A binder for this site on NIF3, the NGG1p interacting factor from Parabasalia, must satisfy nonpolar and polar groups that lie side by side. Proline and aromatic rings offer surfaces to cover, but among them sit amides, charged side chains and backbone groups, each of which gives up water when it is covered. The binder here is a nanobody of 116 residues, numbered sequentially along the chain, as is the target. All structures are computed rather than measured, and every verdict on binding is a prediction drawn from a modelled interface.

The target sequence is: MGEAYCFVTYVPVPQIEQVKEALCAAGAGRIGNYDCCMWQTLGTGQFRPLEGSNPFIGKQNIVEHVEEIKLEMVVTRDKIQDVVAALKKSHPYETPAYQYWLCHIK

The starting nanobody is: EVQLVESGGGQVETGGSLRLSCQASGSTSRINVRAWFRQRPGKEREFVATIKLSDGSTTYGSSVKGRFTISRDNAKSTVYLQMNSLKPEDTAVYYCYAFSPGYESWGQGTQVTVSS

The two are predicted to dock like this:
């Protein structure tokens, strides 16, 4: 109780369960005597490939839209590096988007 | 434009083993992830195993971890699923899968039946 990280990442729909399992195993979402505490929201991500990219779908300078899950959870300071490593291993992207910031929890 | 063809399905007794293969053709050089999913009778499709082609990292579903192994042969654009210690609940249609950002492709599926 006190301070922990709020952690957010974005996962393509078919891979959401494998990513959640990996993050939970690394300690994400532990709150007292509950674990795997996570929130997800279905949404639409977008990107525009620029020069030097090698996208499978889409063309340079055209915005593409993809269906993704926004996944949110709390991560204690002592687990943050393990959680980031687990994300990078399980996420289908080579450089997955994620953010975390310090917050107060009860 | 990636075509996936599974093979190696069939019937096997409880405790037995099978090896599934999935050969990819077409524009395969940009694929990031290859995987196996399955659909058990009356259930939704679920992930079984994944492999990232960049570094060989693997992830397994909890019900198959320790019994199934995903592997690859990049020269043949082929991914394998070695299934050991098979149980009746492993009976399903197994689909291979390929993914890159903004793209996915599924195979037609191969039936695996585990008899008691």
């Amino acid at each position: 109780m006190g301070e922990a990280y709020c952690f957010v990442t974005y996962v393509p729909v078919p891979q959401i369960e494998q990513v959640k399992e990996a993050l939970c195993a690394a300690g994400a979402g532990r709150i007292g005597n509950y674990d795997c505490c996570m929130w997800q929201t279905l949404g639409t991500g977008q990107f525009r490939p620029l020069e030097g990219s090698n996208p499978f779908i889409g063309k340079q300078n055209i915005v593409e839209h993809v269906e993704e899950i926004k996944l949110e959870m709390v991560v204690t300071r002592d687990k943050i590096q393990d959680v980031v490593a687990a994300l990078k291993k399980s996420h289908p992207y080579e450089t997955p988007a994620y953010q975390y910031w310090l917050c107060h929890i009860k | 434009e990636v075509q996936l063809v599974e093979s190696g399905g069939g019937q096997v007794e409880t405790g037995g083993s099978l090896r599934l293969s999935c050969q990819a053709s077409g524009s395969t050089s940009r694929i990031n992830v290859r995987a196996w999913f399955r659909q058990r009778p009356g259930k939704e499709r679920e992930f079984v195993a994944t492999i990232k082609l960049s570094d060989g990292s693997t992830t397994y579903g909890s019900s198959v971890k320790g019994r199934f192994t995903i592997s690859r042969d990049n020269a043949k654009s082929t991914v394998y699923l070695q299934m050991n210690s098979l149980k009746p609940e492993d009976t399903a249609v197994y689909y291979c899968y390929a993914f890159s950002p903004g793209y996915e492709s599924w195979g037609q599926g191969t039936q695996v039946t585990v008899s008691s």

At the outset, the binder's CDR1 and CDR3 loops gather around target F56. CDR3 also lies across the target's P12, P14, Q15, P92 and Y93, while CDR2 reaches target Q18 and the stretch from K88 to E94.

Round 1 makes the binder substitutions R30->F + T50->Y. In CDR1, R30 rests against target N54 and F56 and hydrogen-bonds to the backbone of P55; in CDR2, T50 meets target Q18. I'd call the pair a loss for predicted binding. No reliable pose emerges, so the lost hydrogen-bond donor and the added bulk are both only suspects.

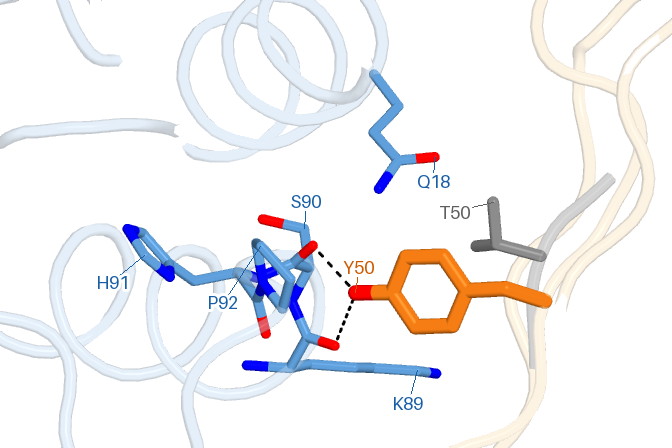
T50->Y near target Q18 and K89 to P92, with the old side chain gray, the new one orange and target residues blue. Throughout, dashed lines are the polar contacts of just the one model drawn; the text counts only contacts that most of the models share.

Round 2 tries K52->H + S57->R, both in CDR2. K52 hydrogen-bonds to the target backbone at K88, H91 and Y93, whereas S57 only grazes target K89. Through these substitutions, predicted affinity falls. The complex cannot be modelled with confidence. Histidine may lack the reach of lysine, or arginine may be repelled by target K89.

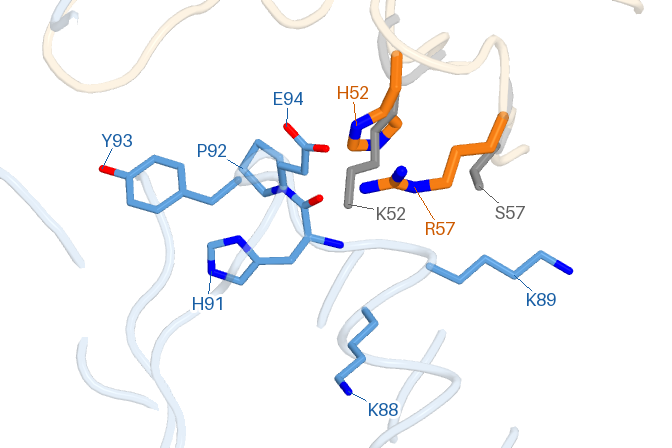
K52->H + S57->R beside target K88, K89 and H91 to E94.

Round 3 is Y97->F in CDR3, where the tyrosine lies against target P14 and hydrogen-bonds to Q15. This variant is predicted to bind far better, and it becomes the best design so far. Phenylalanine keeps the contact with P14 and gives up the hydrogen bond. The hydroxyl probably costs more in lost water or strained geometry than its bond repays.

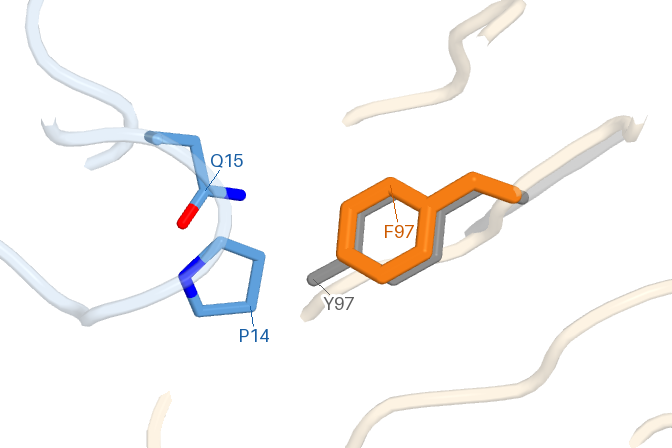
Y97->F with target P14 and Q15.

Round 4 tests T59->Y in CDR2, replacing a threonine that just brushes target K89 and S90. The substitution leaves predicted binding about as it is and is not kept. The tyrosine covers target Q18, A22 and S90 and hydrogen-bonds to the A22 backbone, while binder S62 gains a bond to target E21. These additions bring no clear advantage, perhaps because burying polar surface offsets them.

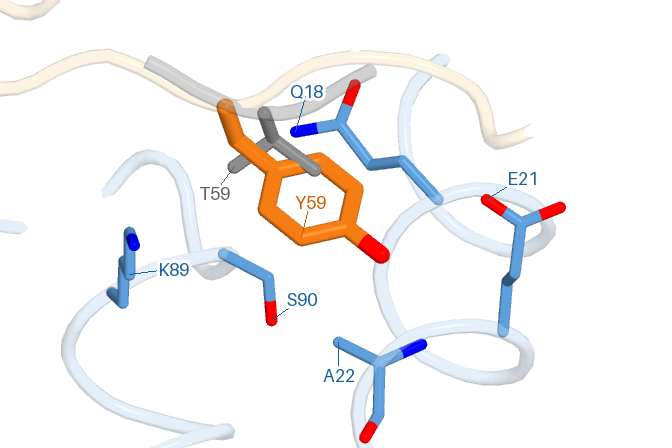
T59->Y among target Q18, E21, A22, K89 and S90.

Round 5 combines K52->Q + E104->M. Besides its backbone bonds, K52 lies against target P92; E104, in CDR3, hardly reaches target P14. I'd count this a large predicted loss. There is no trustworthy pose to inspect. Neutral glutamine is plausibly a poor stand-in for an ammonium group among backbone carbonyls, though the methionine may share the blame.

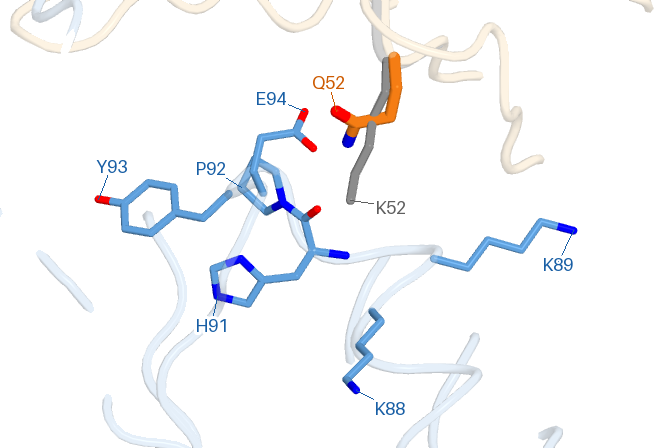
K52->Q, laid onto the earlier design's pose, with target K88, K89 and H91 to E94.

Round 6 makes D55->T at a CDR2 position with no lasting target contact. With this substitution, predicted affinity holds roughly steady, and aspartate stays. The threonine only skims target E94, which suggests that the position is too peripheral for the exchange to matter.

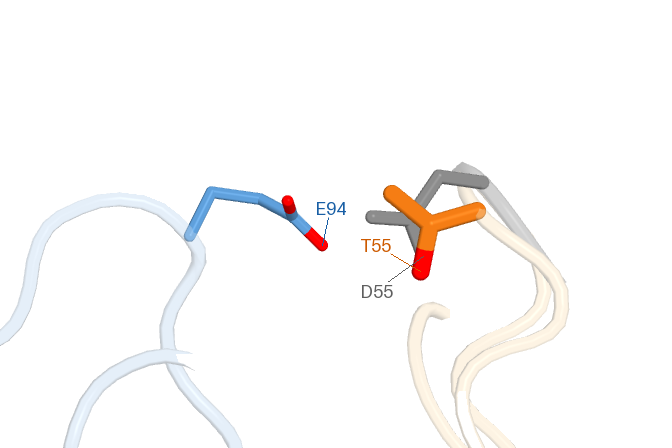
D55->T near target E94.

Round 7 brings T59->Y + F99->W. T59 is at the fringe of target K89 and S90, and F99, in CDR3, sits against target P12, Q15, P92 and Y93. The variant is predicted to bind better, and both substitutions enter the best design so far.

Tryptophan keeps the same partners, and Y59 meets target Q18, A22 and S90. Binder S62 bonds to target E21, while binder T50 eases off target Q18 and binder D55 comes near the like charge of target E94. Since T59->Y alone is neutral, the larger indole probably makes the difference by covering its patch more fully, alone or in concert with Y59.

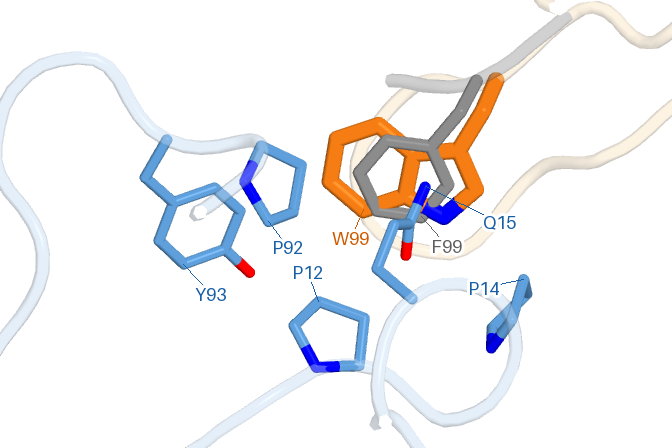
F99->W against target P12, P14, Q15, P92 and Y93.

Round 8 is Y103->F, at a CDR3 residue that leans on target F56. The substitution weakens predicted binding. Phenylalanine holds no steady contact, and binder R30 loses its bond to the target P55 backbone, although binder Y59 gains one to target A22. This hydroxyl may help to position its ring, so the lesson of position 97 does not extend to every tyrosine.

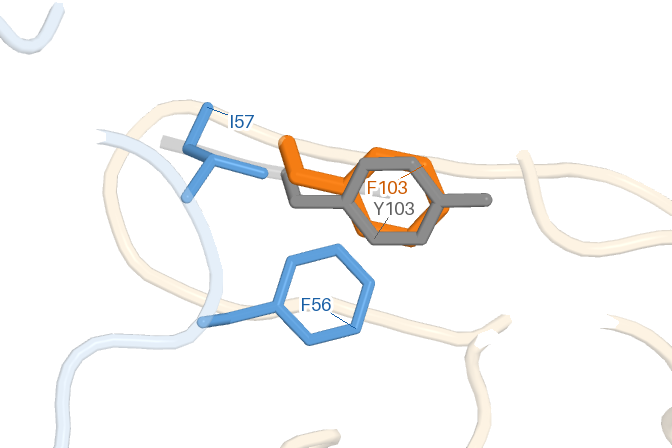
Y103->F beside target F56 and I57.

Round 9 pairs F97->N + G102->W in CDR3. F97 covers target P14, and G102 lies at the edge of target I57 and V66. I'd judge the pair a setback for predicted binding. The tryptophan reaches the target's F47, P55, F56, K59 and E64, hydrogen-bonding to E64. However, N97 lets go of target P14, and binder V2 and I31 leave target F56. The new contacts apparently fail to pay for those displaced.

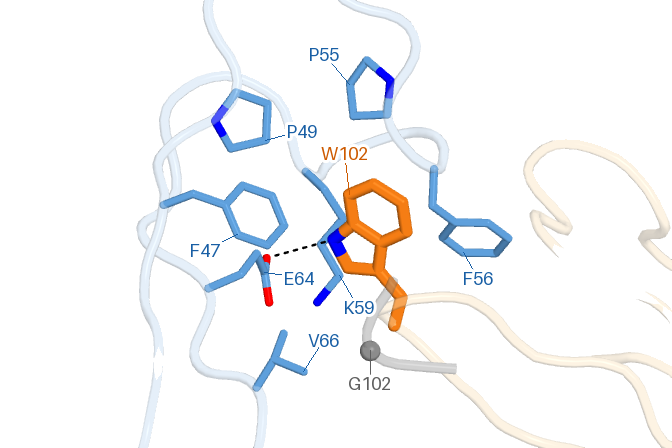
G102->W among target F47, P55, F56, K59 and E64.

Round 10 tests T50->V, where the threonine now makes only glancing contact with target Q18. Through this one substitution, predicted affinity falls sharply. Valine actually sits more closely against Q18, so the contacts do not explain the drop. Its shape is nearly that of threonine, which points to a role for the hydroxyl, perhaps in keeping a polar neighbourhood satisfied.

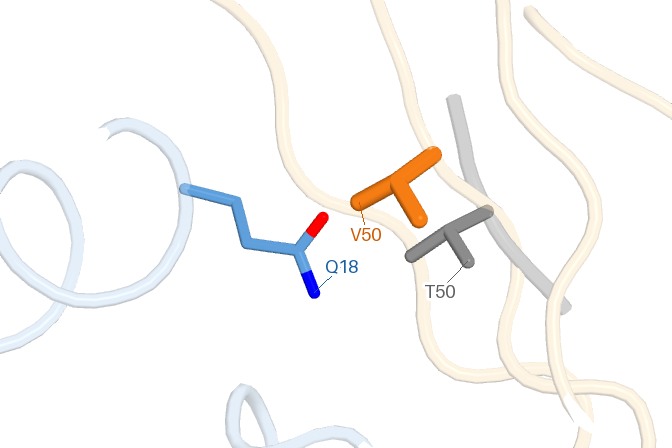
T50->V next to target Q18.

Round 11 makes Y59->K, replacing the ring that spans target Q18, A22 and S90. This variant is expected to bind far worse. Its pose is too uncertain to read, but a positive charge close to target K89 is a plausible cause.

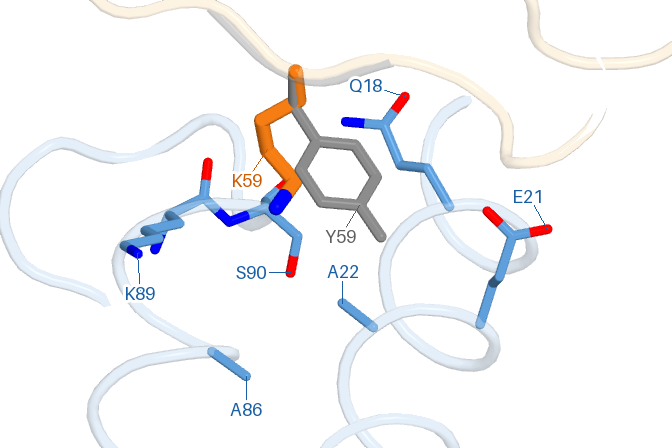
Y59->K, laid onto the earlier design's pose, with target Q18, E21, A22, K89 and S90.

Round 12 tries Y59->Q + F97->H, exchanging the ring on target Q18, A22 and S90 and the ring on target P14. Together they leave predicted binding about the same, and neither is adopted. Q59 touches only target S90, and H97 still covers target P14. Binder T50 gains a hydrogen bond to target Q18 as binder S62 loses its bond to target E21. Unless opposing effects cancel, position 59 seems to accept a neutral polar side chain, and position 97 another flat ring.

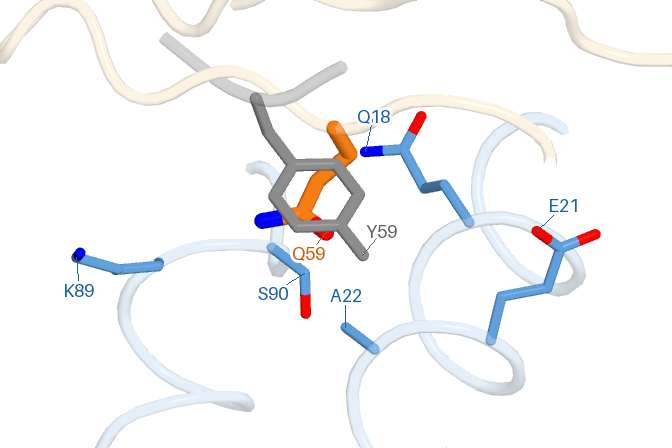
Y59->Q among target Q18, E21, A22, K89 and S90.

Round 13 is G102->S, adding a small side chain where glycine skirts target I57 and V66. I'd call it a loss for predicted binding. Serine scarcely touches target G58, while binder V2 leaves target F56 and binder R30 loses its hold on target N54 and P55. Glycine may permit a backbone shape or a close approach on which these other contacts depend.

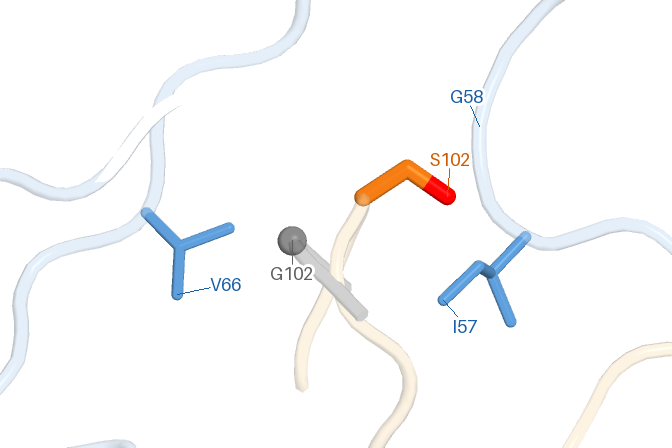
G102->S near target I57, G58 and V66.

Round 14 combines Y59->F + G102->N. Y59 contacts target Q18, A22 and S90, and G102 borders target I57 and V66. With these substitutions, predicted affinity declines. F59 lies on target A22, K89 and S90, and N102 on target I57, but binder V2, R30 and S62 lose target F56, N54 and E21 respectively. The resemblance to round 13 casts suspicion on position 102, without clearing F59.

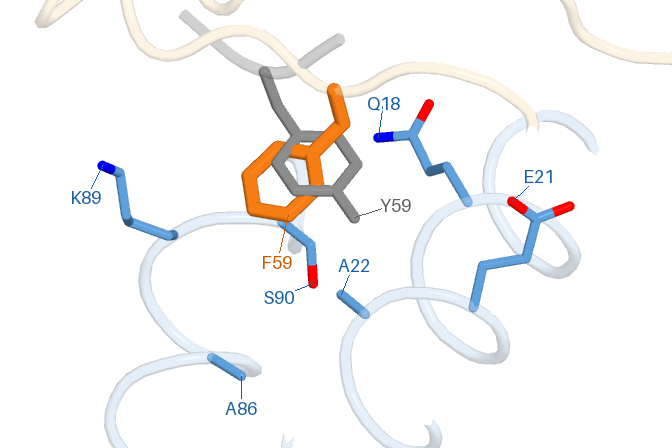
Y59->F with target Q18, E21, A22, A86, K89 and S90.

Round 15 makes Y59->F + G102->F, replacing the same tyrosine on target Q18, A22 and S90 and the same glycine near target I57. The variant is predicted to bind worse. F59 meets target K89 and S90, F102 meets target I57 and G58, and binder T50 and K52 gain hydrogen bonds. Yet binder V2 and R30 again lose contacts with the target's F56 loop, suggesting that the trouble lies in having a side chain at 102, whatever its polarity.

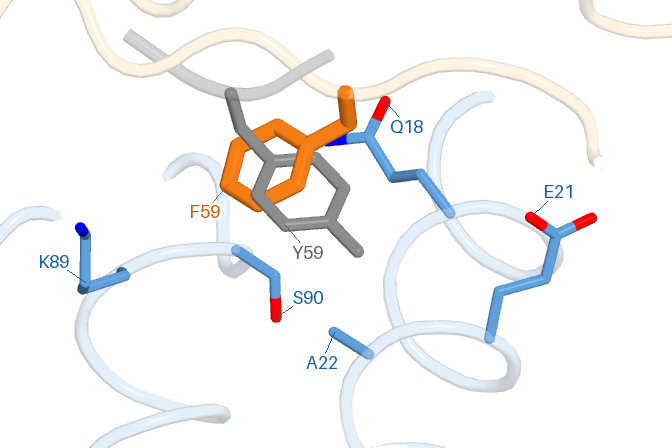
Y59->F beside target Q18, E21, A22, K89 and S90.

Round 16 introduces I31->L + S54->R. I31, in CDR1, rests on target F56, and S54, in CDR2, hydrogen-bonds to target E94. The pair strengthens predicted binding and is carried into the best design so far. L31 stays on F56, while R54 only brushes E94. Leucine may fit the ring better, or arginine may offset the negative charges of binder D55 and target E94; the contacts do not settle which.

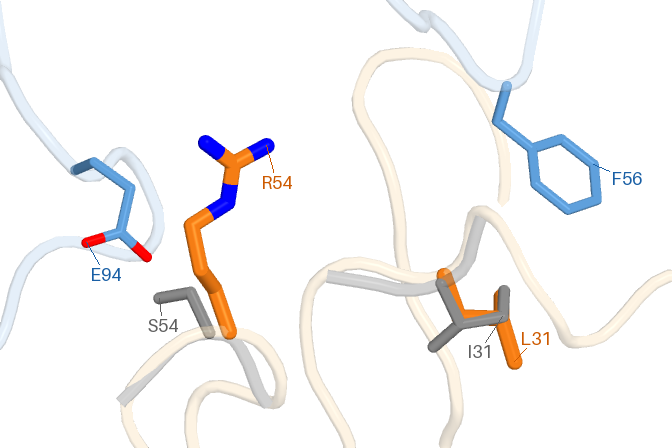
I31->L + S54->R with target F56 and E94.

Round 17 tests R30->K + F97->V. R30 lies along target N54 and F56 and bonds to the P55 backbone, and F97 covers target P14. I'd rate this a large loss in predicted binding. No dependable pose results. Lysine keeps the charge but lacks the flat guanidinium group, and valine lacks a ring, so either could be responsible.

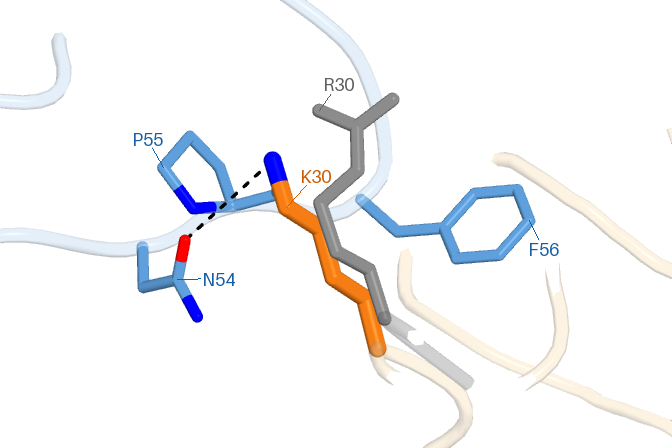
R30->K beside target N54, P55 and F56.

Round 18 makes W99->F + G102->N, altering the indole on target P12, Q15, P92 and Y93 and the glycine near target I57 and V66. Through this pair, predicted affinity drops. F99 keeps the same partners and N102 touches target V66, but binder V2 leaves target F56, binder R30 leaves target N54, and binder K52 loses its bond to target Y93. Both the smaller ring and the loss of glycine may contribute.

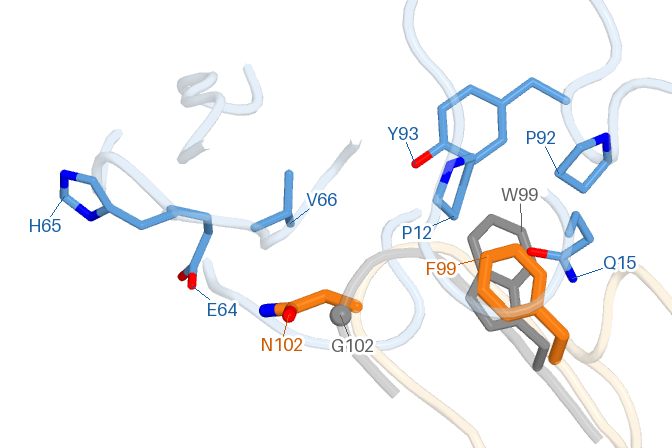
W99->F + G102->N with target P12, Q15, E64 to V66, P92 and Y93.

Round 19 is L31->N, at the leucine resting on target F56. This variant is predicted to bind worse. Asparagine makes no lasting contact, binder V2 and Y103 also part from target F56, and binder R30 leaves target N54. A nonpolar side chain at 31 seems to hold this whole cluster together.

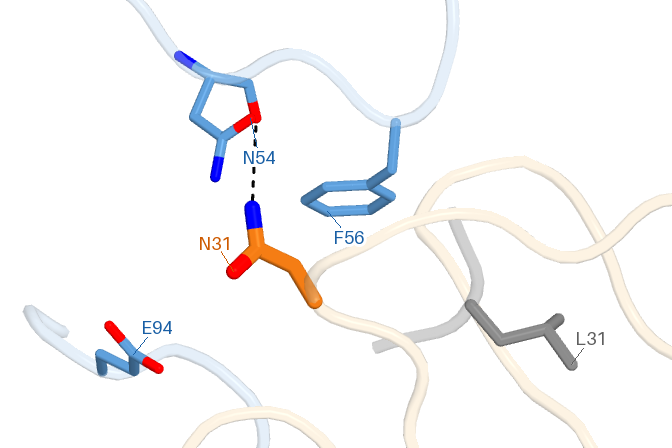
L31->N, with the old binder laid onto the new pose, near target N54, F56 and E94.

The best design overall is that of round 16, carrying I31->L + S54->R + T59->Y + Y97->F + F99->W. It is predicted to bind far better than the starting nanobody, with moderate confidence in the modelled interface.

Its sequence is: EVQLVESGGGQVETGGSLRLSCQASGSTSRLNVRAWFRQRPGKEREFVATIKLRDGSTYYGSSVKGRFTISRDNAKSTVYLQMNSLKPEDTAVYYCFAWSPGYESWGQGTQVTVSS

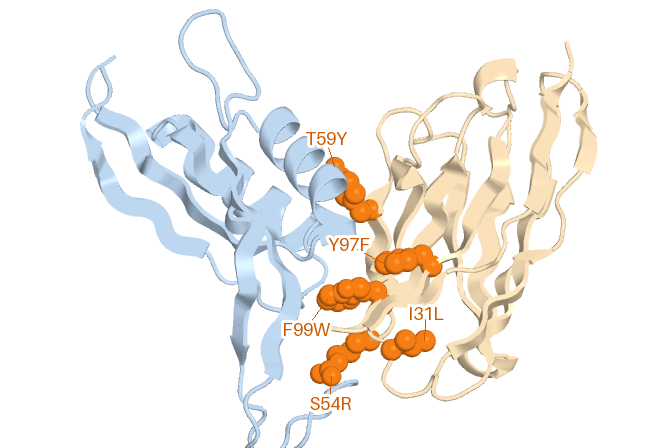
The final complex, with the target pale blue, the binder pale orange and side chains that differ from the start as orange spheres.

The predictions favor a binder that covers the target's rings. Target P14 is best met by a flat ring without a hydroxyl at binder position 97, and the patch formed by target P12, Q15, P92 and Y93 appears to prefer tryptophan at 99. Target F56 calls for a cluster of binder side chains, with an aliphatic residue at 31 and tyrosine at 103, supported by V2 and R30. Glycine at 102 seems to preserve this cluster, since every variant replacing it is predicted to bind worse.

On the polar side, the predictions favor keeping binder K52 against the target backbone at K88, H91 and Y93, and binder R30 at target P55, although both are only ever replaced alongside another substitution. They also favor threonine at 50, beside target Q18, and an uncharged residue such as tyrosine at 59; arginine at 54 belongs to the best design, but its own contribution is unresolved. The choices to avoid are valine at 50, lysine at 59, asparagine at 31, phenylalanine at 103, and any new contact gained by loosening the hold on target F56.